Mutations in an antibody Fv modelled against an acylphosphatase

The target was the acylphosphatase of Rubellimicrobium rubrum, whose residues appear without a prefix: MQGCPVQNDIANLDPSETRARFFISGKVDSQKFPGWIEHYAGRLGLQGRVSAVRPGEVEVIVSGPPDLLDALEIGCSLGPIEVLVDHVRRESLPG

The starting Fv, with heavy (H:) and light (L:) chains each numbered sequentially, was: VH: QVQLQQSGPELVKPGVSVKISCKASGYTFRYFDMYWVKQRPGQGLEWIGWILTALSYSKYNEKFKGKATLTADTSSSTASMQLSSLTSEDSAVYFCARDGWDPFAYWGQGTSVTVSS VL: DIVLTQSPASLAVSLGQRATISCRASESVDYHGISYMNWYQQKPGQPPKLLIYRASNLGSGIPARFSGSGSRTDFTLTINPVEADDVATYYCQQSVKIPDTFGSGTKLEIK

Modelled complex:
């Protein structure tokens, strides 16, 4: 699946949705990072919010198409210039 | 070094299609989105759309739905845009740009499309 | 769509002086305390070059004489001091709401 093109028009996206929790760790204490995450998730069309902020870790709950959750994980692994992300861990959540 | 190398100029007749390529090097292609921008001579910049290169998932400016089709091939690190049913309104320079930590920090050199009547 | 209105459309500034370019958005480009307004420089025959991102952050490799300020709907790009290499057209761009939109441009010339 990774690397295979997914033919989609945003209007024809698979409606099946998945819920997940992301744990984003590293030098991620910037007060602007939670807003950046939610903005990026919104641009992807996902429903997501930061659910917890701890020293060195941000927790995100997000739902949407599985492929777009994969995209969010990649984006968070890179992060904005204000942070240095070491690791992103995903935990699937019941629907 | 990050580079985006676009295909060469196109001189085409109205009603046909053209495909512009944007070959990336110097970074891991599937980790970054690709944006496409139109610039008509002496005019400003218009955002066409954006593609997640890992998934071939795209979002378009509504103005360009039906006109532009964005694709990406991770095996060749190449993003492409097809413009269909060309008219004189489509004569422009088209840029690809990579989203990095900074929005639109890396740009291709541009591809000129001229639609002769 | 968010309309970005730049002013002035052109300006002429003496070497060593300050240039100030304004960008006004038809609606706020802020999201959770972050202004998603960017600035680009474009010289003839070249692609745009990122100067400022998220209102006030200097792009990589951009001289400190470029700066950005503002929030919500009103933004300013300042070039101080202006050098000969700054002759170009400058564009603001918002990335808070799809579709991303650009201002109409401001052409800077040296007197």
């Amino acid at each position: 699946m990774q690397g295979c093109p997914v033919q989609n028009d945003i209007a024809n996206l698979d409606p099946s949705e998945t819920r997940a929790r992301f744990f984003i760790s590293g030098k991620v204490d910037s007060q602007k990072f939670p807003g950046w995450i939610e903005h990026y998730a919104g641009r992807l069309g996902l429903q997501g919010r930061v659910s917890a902020v701890r020293p060195g870790e941000v927790e995100v709950i997000v739902s949407g198409p599985p492929d777009l959750l994969d995209a969010l994980e990649i984006g968070c692994s890179l992060g904005p210039i204000e942070v240095l992300v070491d690791h992103v861990r995903r935990e699937s959540l019941p629907g | 070094q990050v580079q985006l190398q676009q295909s060469g100029p196109e001189l085409v007749k109205p009603g046909v299609s053209v495909k512009i390529s944007c070959k990336a090097s110097g970074y891991t292609f599937r980790y970054f989105d690709m944006y496409w921008v139109k610039q008509r001579p002496g005019q400003g910049l218009e955002w066409i759309g954006w593609i997640l290169t890992a998934l071939s998932y795209s979002k378009y400016n509504e103005k360009f739905k039906g006109k532009a089709t964005l694709t990406a091939d991770t095996s060749s690190s190449t993003a492409s845009m097809q413009l269909s049913s060309l008219t004189s309104e489509d004569s422009a320079v088209y840029f690809c740009a990579r989203d990095g930590w900074d929005p639109f920090a890396y740009w291709g050199q541009g591809t000129s499309v001229t639609v002769s009547s | 769509d968010i309309v970005l209105t730049q002013s002035p459309a052109s300006l002429a500034v003496s070497l060593g002086q300050r240039a100030t370019i304004s960008c006004r958005a038809s609606e706020s480009v802020d999201y959770h305390g972050i202004s998603y307004m960017n600035w680009y420089q474009q010289k003839p025959g070249q692609p745009p070059k990122l100067l400022i991102y998220r209102a006030s952050n200097l792009g990589s490799g951009i001289p400190a004489r470029f700066s950005g300020s503002g929030s919500r709907t009103d933004f300013t790009l300042t070039i101080n001091p202006v050098e000969a290499d700054d002759v170009a057209t400058y564009y603001c761009q918002q990335s808070v709401k799809i579709p991303d939109t650009f201002g109409s441009g401001t052409k800077l010339e040296i007197k």

All structures and outcomes described here came from prediction, and no affinity was measured.

When H:L55V, H:G100R, H:D102E and L:I34L were applied together, contact with the target was predicted to strengthen. In CDR-H2, the smaller H:V55 still lay against D67. In CDR-H3, H:R100 brushed W36, Y40, G75 and L78, where glycine had made no steady contact, while H:E102 remained as detached as the aspartate. L:L34 in CDR-L1 gave up the isoleucine's packing on K32, G35 and W36. Hydrogen bonds also appeared from H:D33 to Y40 and from H:Y35 to R43. These may have contributed, although no single mutation could be credited. This mutant became the working design.

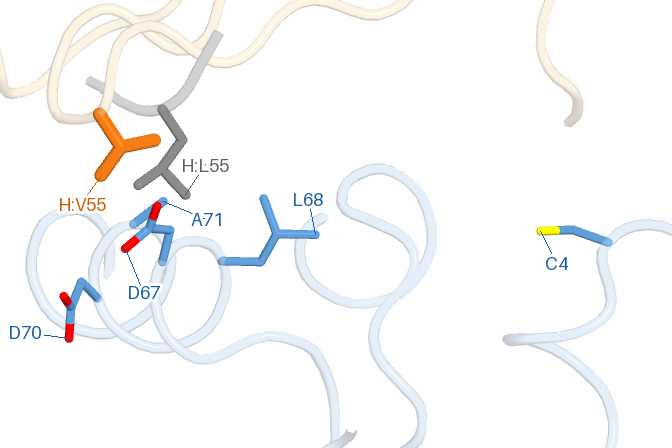
H:L55V beside target D67, L68, D70 and A71, with the old side chain in gray, the new one in orange and target residues in blue. Dashes in these pictures mark polar contacts in a single prediction; only those that persist from model to model count as bonds in the text.

H:Y31H and H:F32Q, when placed in the working design, shifted predicted binding unfavorably. Both lie in CDR-H1, where the tyrosine had rested on I74 and L78 and the phenylalanine on L78. Their smaller, more polar replacements only grazed these residues, which probably left a hydrophobic patch less well covered. The pair was discarded.

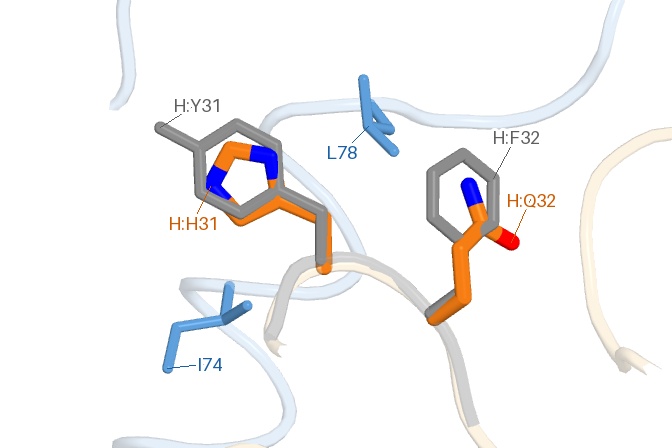
H:Y31H and H:F32Q near target I74 and L78, with the old binder laid onto the new pose.

Computationally, the mutant carrying H:Y31A and L:S95L bound less well than the working design and was dropped. Alanine scarcely reached I74 and L78. In CDR-L3, L:L95 kept the serine's hydrogen bonds to target H39 and R43, which are made through the main chain. However, R43 lost its bonds from H:Y35 and H:K59, so the cost could have arisen at either site.

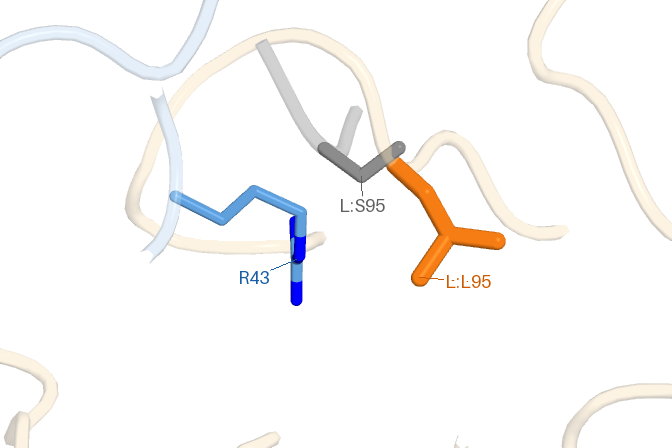
L:S95L beside target R43.

The predicted effect of H:K59I with L:I98W was to weaken binding greatly. H:K59 in CDR-H2 had donated a hydrogen bond to the backbone of R43, which an isoleucine side chain cannot do, and L:I98 in CDR-L3 had lightly touched the same arginine. The mutant could not be placed reliably on the target, so any crowding by the tryptophan remained conjecture. Neither mutation was kept.

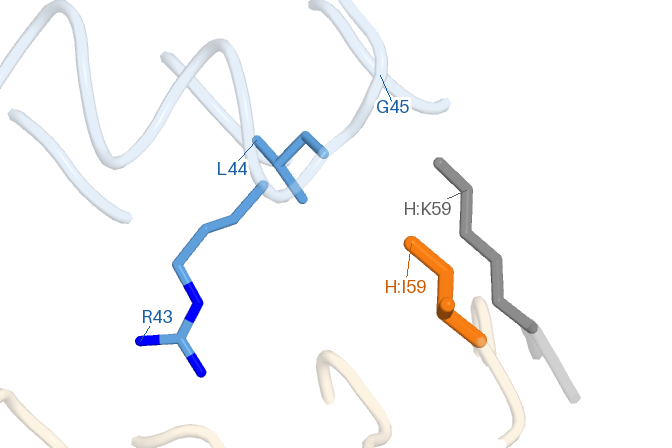
H:K59I beside target R43, L44 and G45.

After H:F32Y and L:Y31Q, the binder was expected to hold the target more tightly. H:Y32 preserved the aromatic packing on L78. In CDR-L1, the tyrosine's packing on E38 and H39 gave way to a hydrogen bond from L:Q31 to H39, although neighboring L:H32 lost its bond to E38. An amide may suit this polar part of the helix, but its share of the gain was not isolated. Both mutations entered the working design.

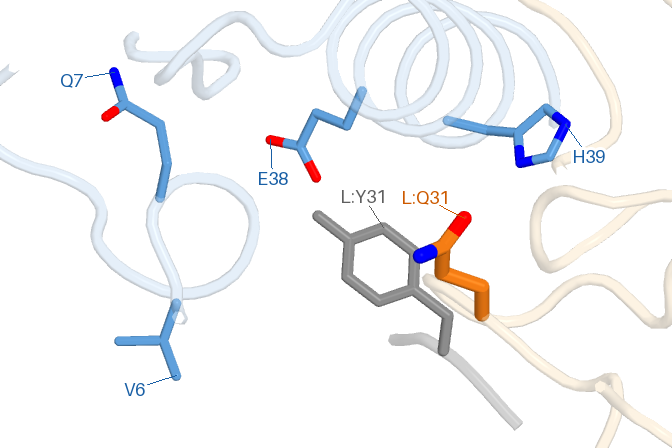
L:Y31Q beside target V6, Q7, E38 and H39.

With H:R100H and L:Y36S applied, predicted binding stayed about the same. The histidine retained the arginine's packing on L78 and its bond to the G75 backbone, adding contact with W36 and a bond to the L78 backbone. In CDR-L1, serine hardly met target H39, which the tyrosine had covered. L:Q31 and L:S95 lost their bonds to H39, while L:H32 and L:L34 packed against it. Gains and losses may have cancelled, and the working design stood.

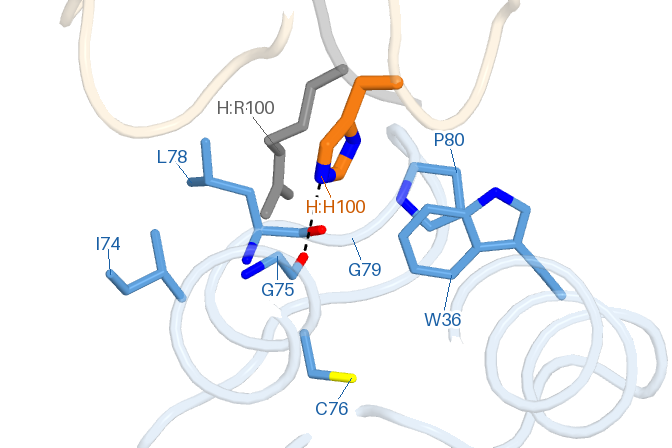
H:R100H among target W36, G75, L78 and G79.

Introducing H:Y31K and H:W101G left modelled binding roughly where it was, and neither was adopted. Lysine still packed on I74 and L78, suggesting that its long aliphatic stem could stand in for the ring. Glycine surrendered the CDR-H3 tryptophan's packing on K32, W36 and P80, while the framework residue L:Y53 settled against I81. The tryptophan thus seemed less important than its contacts implied.

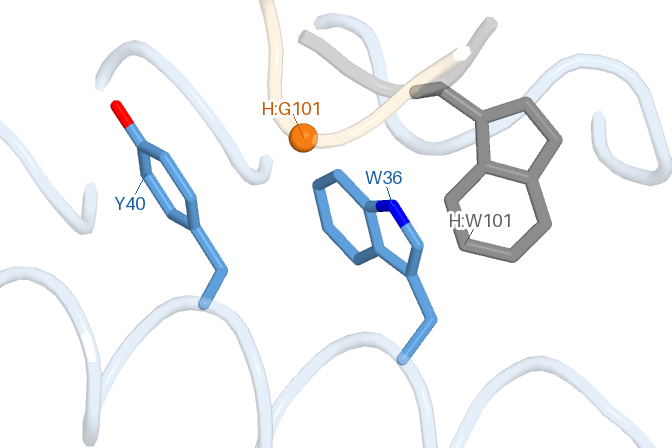
H:W101G near target W36 and Y40, with the old binder laid onto the new pose.

The mutant carrying H:Y32F and L:H32T compared unfavorably with the working design in the prediction and was set aside. Phenylalanine packed on L78 just as tyrosine had. Threonine exchanged the histidine's packing on G35 and E38 for a hydrogen bond to the G35 backbone. Reduced coverage of this helix was a plausible cause, though the missing tyrosine hydroxyl could not be excluded.

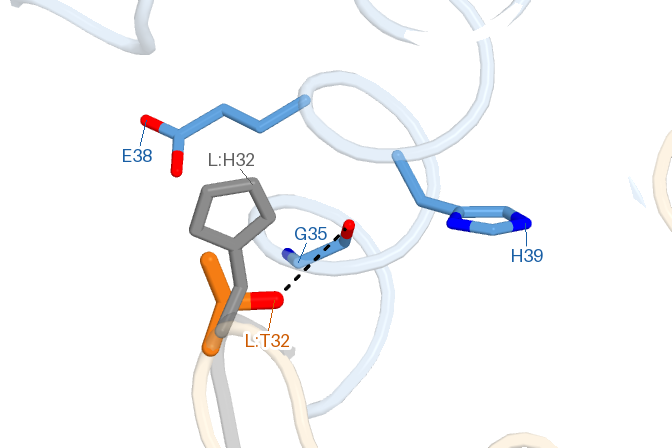
L:H32T beside target G35, E38 and H39.

Together, H:R100Q, H:W101F, L:L34W and L:D100I sharply weakened computed binding and were rejected. No dependable pose emerged. The original residues had engaged G75 and L78 (H:R100), K32, W36 and P80 (H:W101), and K32 and G35 (L:L34), while L:D100 in CDR-L3 had formed a salt bridge with R43. Removing the arginine's acidic partner was a likely cost, but the simultaneous changes prevented attribution.

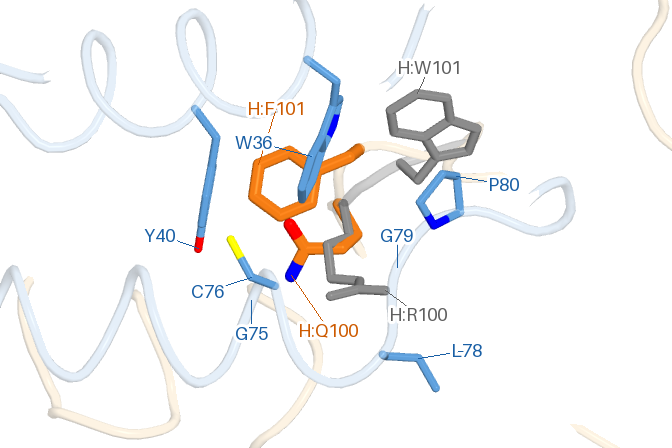
H:W101F and H:R100Q near target W36, Y40, L78 and P80, with the mutant laid onto the earlier design's pose.

After L:Y36K and L:I98V, the binder was predicted to hold the target far more loosely, and the pair was not retained. The tyrosine had packed on target H39 and the isoleucine had skimmed R43, but the mutant's own contacts were uncertain. Since serine had been tolerated at L:36, an unwelcome positive charge or the shortening of L:I98 seemed likelier causes than loss of the ring alone.

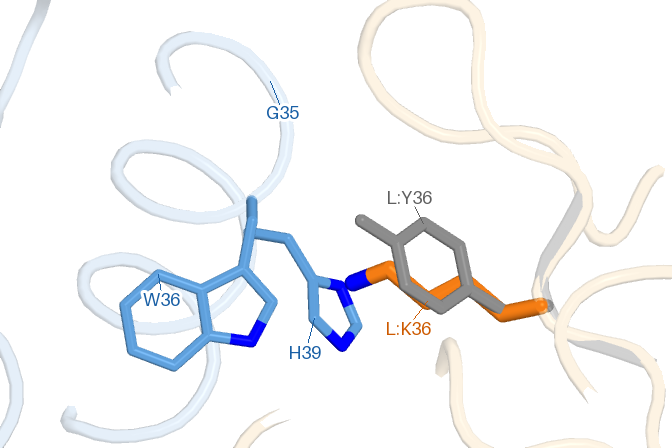
L:Y36K near target G35, W36 and H39, with the mutant laid onto the earlier design's pose.

When H:K59G and L:Y36R were applied, predicted binding fell steeply, and this mutant too was abandoned without a trustworthy pose. Glycine removed a side chain that had bonded to the R43 backbone and packed on L44, while arginine replaced the ring on target H39. Both losing H:K59 and placing a cation at L:36 had accompanied earlier large declines, so either could have been responsible.

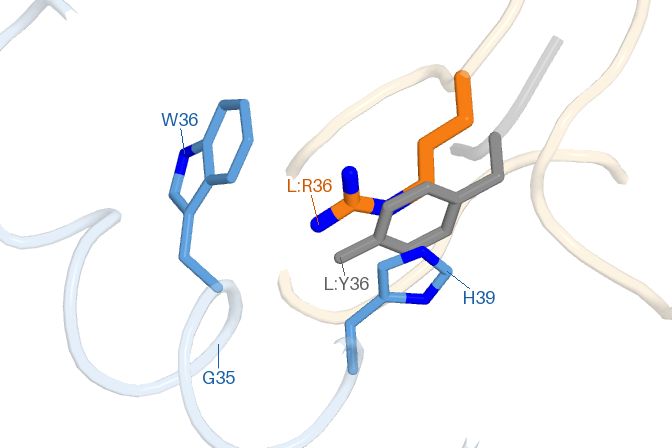
L:Y36R beside target G35, W36 and H39.

H:L52V and L:Y36W shifted modelled binding favorably and were carried into the working design. L:W36 packed on target W36 as well as H39, plausibly because the broader, uncharged indole could span both rings. In CDR-H2, valine traded the leucine's packing on L44 for glancing contact with Y40, L44 and A71. H:D33 also packed on Y40, and H:Y57 on I10 and L13, so the gain need not have come from the light chain alone.

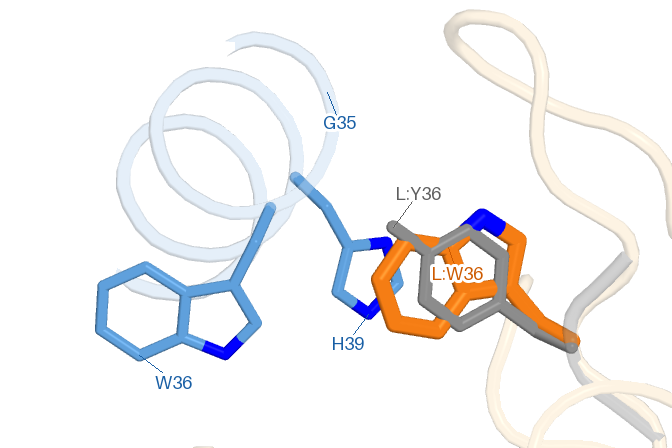
L:Y36W beside target G35, W36 and H39, with the old binder laid onto the new pose.

Computationally, the mutant with H:F104M and L:Y53N bound comparably to the working design and was not pursued. Both aromatic residues, in CDR-H3 and the light framework respectively, had only grazed I81, and neither replacement made steady contact. H:Y57 gained a hydrogen bond to the L44 backbone. These peripheral contacts with I81 apparently mattered little.

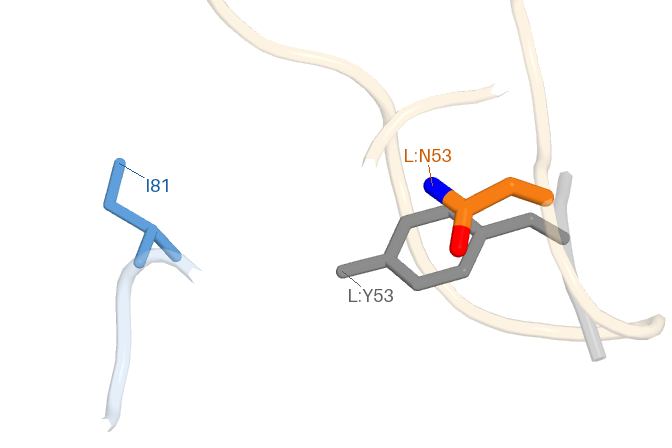
L:Y53N beside target I81.

H:S58T with L:W36V left predicted binding essentially as it was, so the working design was unchanged. Threonine in CDR-H2 lost the serine's faint contact with D9. Valine kept the packing on target H39 but not on W36, which L:L34 now covered, while H:W50 withdrew from Y40 and H:Y57 from I10. A neighbor could seemingly compensate for a smaller neutral residue at L:36.

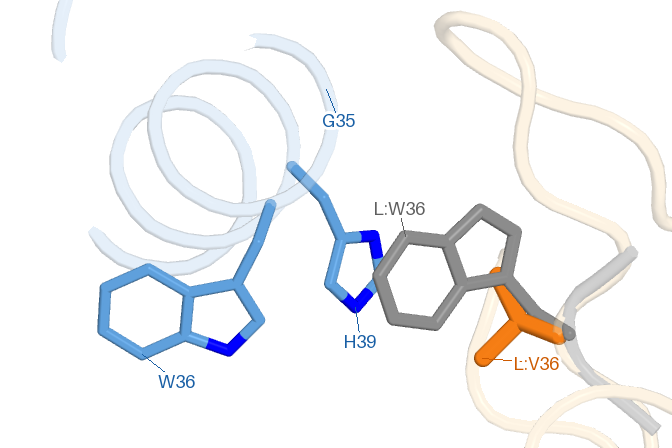
L:W36V beside target G35, W36 and H39.

After H:Y57D and H:R100L, the binder was expected to hold on about as tightly as before, and both were left out. The pose shifted. Aspartate in CDR-H2 kept contact with L68 but not I10 or L13, and leucine packed on Y40 and G75 where arginine had rested on W36. New packing by H:V52 on L44 and by H:W101 on I37 and Y40 may have offset the losses, which included the bond from H:K59 to R43.

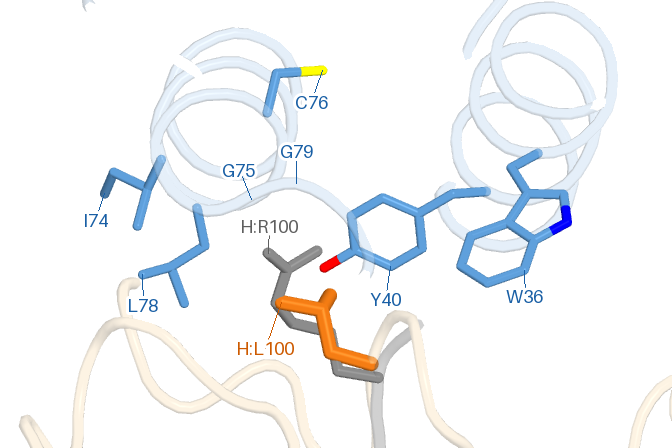
H:R100L among target W36, Y40, G75 and L78.

When H:W101G and L:V96S were applied, modelled binding strengthened, and the mutant became the working design. Glycine merely brushed W36, where tryptophan had packed on W36, G79 and P80. In CDR-L3, serine touched target H39 as lightly as valine had. L:Y53 again settled on I81, while H:Y57 left I10 and L13. The contacts did not explain the gain, and H:W101G had brought none with its earlier partner.

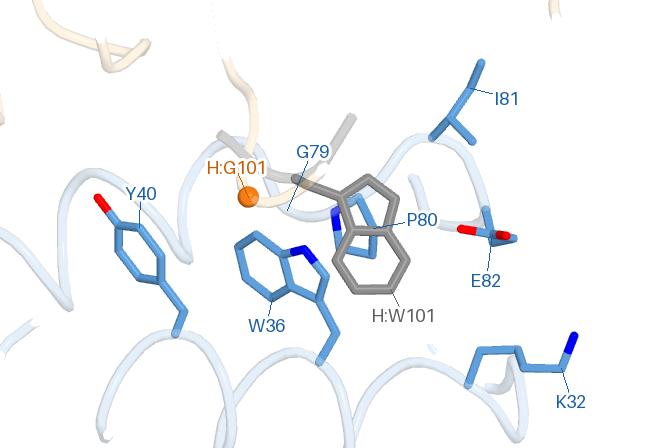
H:W101G near target W36, Y40, G79 and P80.

H:D33S and H:V55F, placed in this design, shifted predicted binding very unfavorably and were discarded. Serine in CDR-H1 lost both the aspartate's hydrogen bond to Y40 and its packing there. Phenylalanine extended the valine's contact with A71 to D67 and D70, setting a bulky nonpolar ring against acidic residues, and H:K59 lost its bond to R43. The release of Y40, the poorly matched ring or both may have caused the decline.

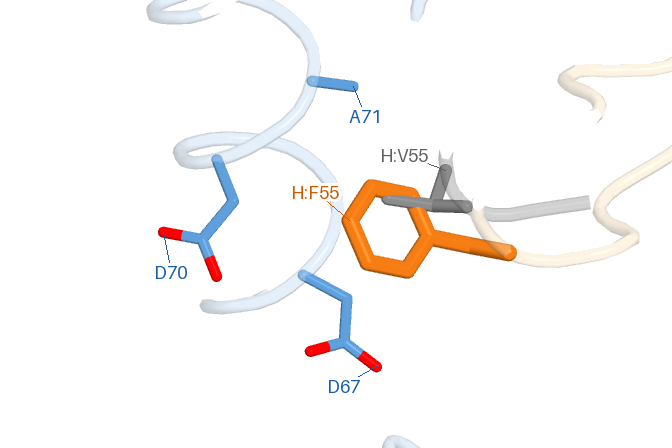
H:V55F beside target D67, D70 and A71.

The mutant carrying H:Y31K and H:Y57F was computed to bind comparably to the working design and was not adopted. Lysine kept the packing on I74 but not on L78. Phenylalanine added L44 to the tyrosine's contact with L68, and L:N57 gained a hydrogen bond to K32. Neither tyrosine hydroxyl appeared essential.

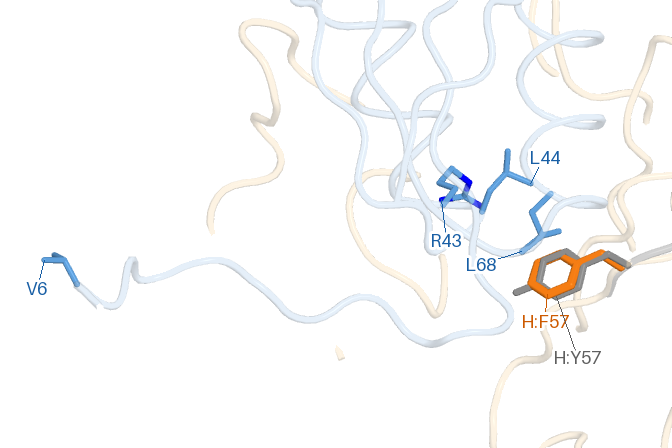
H:Y57F beside target V6, R43, L44 and L68.

The best design overall was therefore the one completed by H:W101G and L:V96S, which also retained H:F32Y, H:L52V, H:L55V, H:G100R, H:D102E, L:Y31Q, L:I34L and L:Y36W. It had a confidently modelled interface and was predicted to bind far better than the starting Fv.

Its sequence was: VH: QVQLQQSGPELVKPGVSVKISCKASGYTFRYYDMYWVKQRPGQGLEWIGWIVTAVSYSKYNEKFKGKATLTADTSSSTASMQLSSLTSEDSAVYFCARDRGEPFAYWGQGTSVTVSS VL: DIVLTQSPASLAVSLGQRATISCRASESVDQHGLSWMNWYQQKPGQPPKLLIYRASNLGSGIPARFSGSGSRTDFTLTINPVEADDVATYYCQQSSKIPDTFGSGTKLEIK

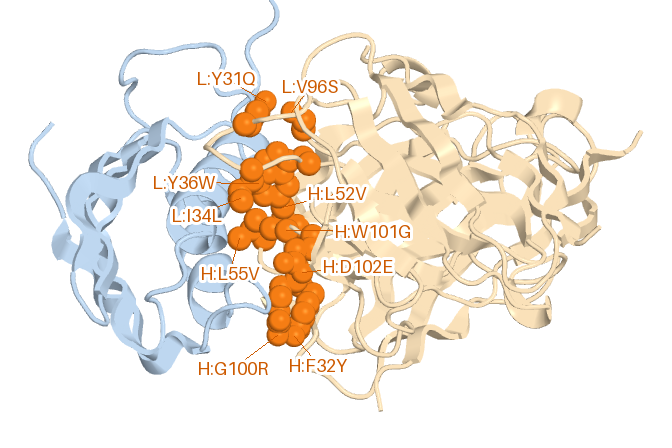
The final complex, with the target in pale blue, the binder in pale orange and side chains that differ from the start as orange spheres.

Because mutations were always combined, the preferences of this target remained inferences. The predictions favored a binder that enclosed R43 and Y40, with acidic side chains at L:100 and H:33, hydrogen bonds from H:Y35, H:K59 and the L:S95 backbone, and packing from H:W50 and L:I98. Around target G35 to H39, they favored glutamine at L:31, histidine at L:32 and an uncharged residue such as tryptophan at L:36. The patch formed by I74 and L78 suited a tyrosine or a long aliphatic stem at H:31 and an aromatic ring at H:32, while a compact valine sufficed at H:55. L:R54 supplied a salt bridge to E82, although H:E102 sat close to that like charge. H:57 and H:100 accepted varied chemistry, and H:101 needed no side chain. The predictions argued against a cation at L:36, a short residue at H:31, a bulky ring at H:55, and replacing H:D33, H:K59, L:I98 or L:D100.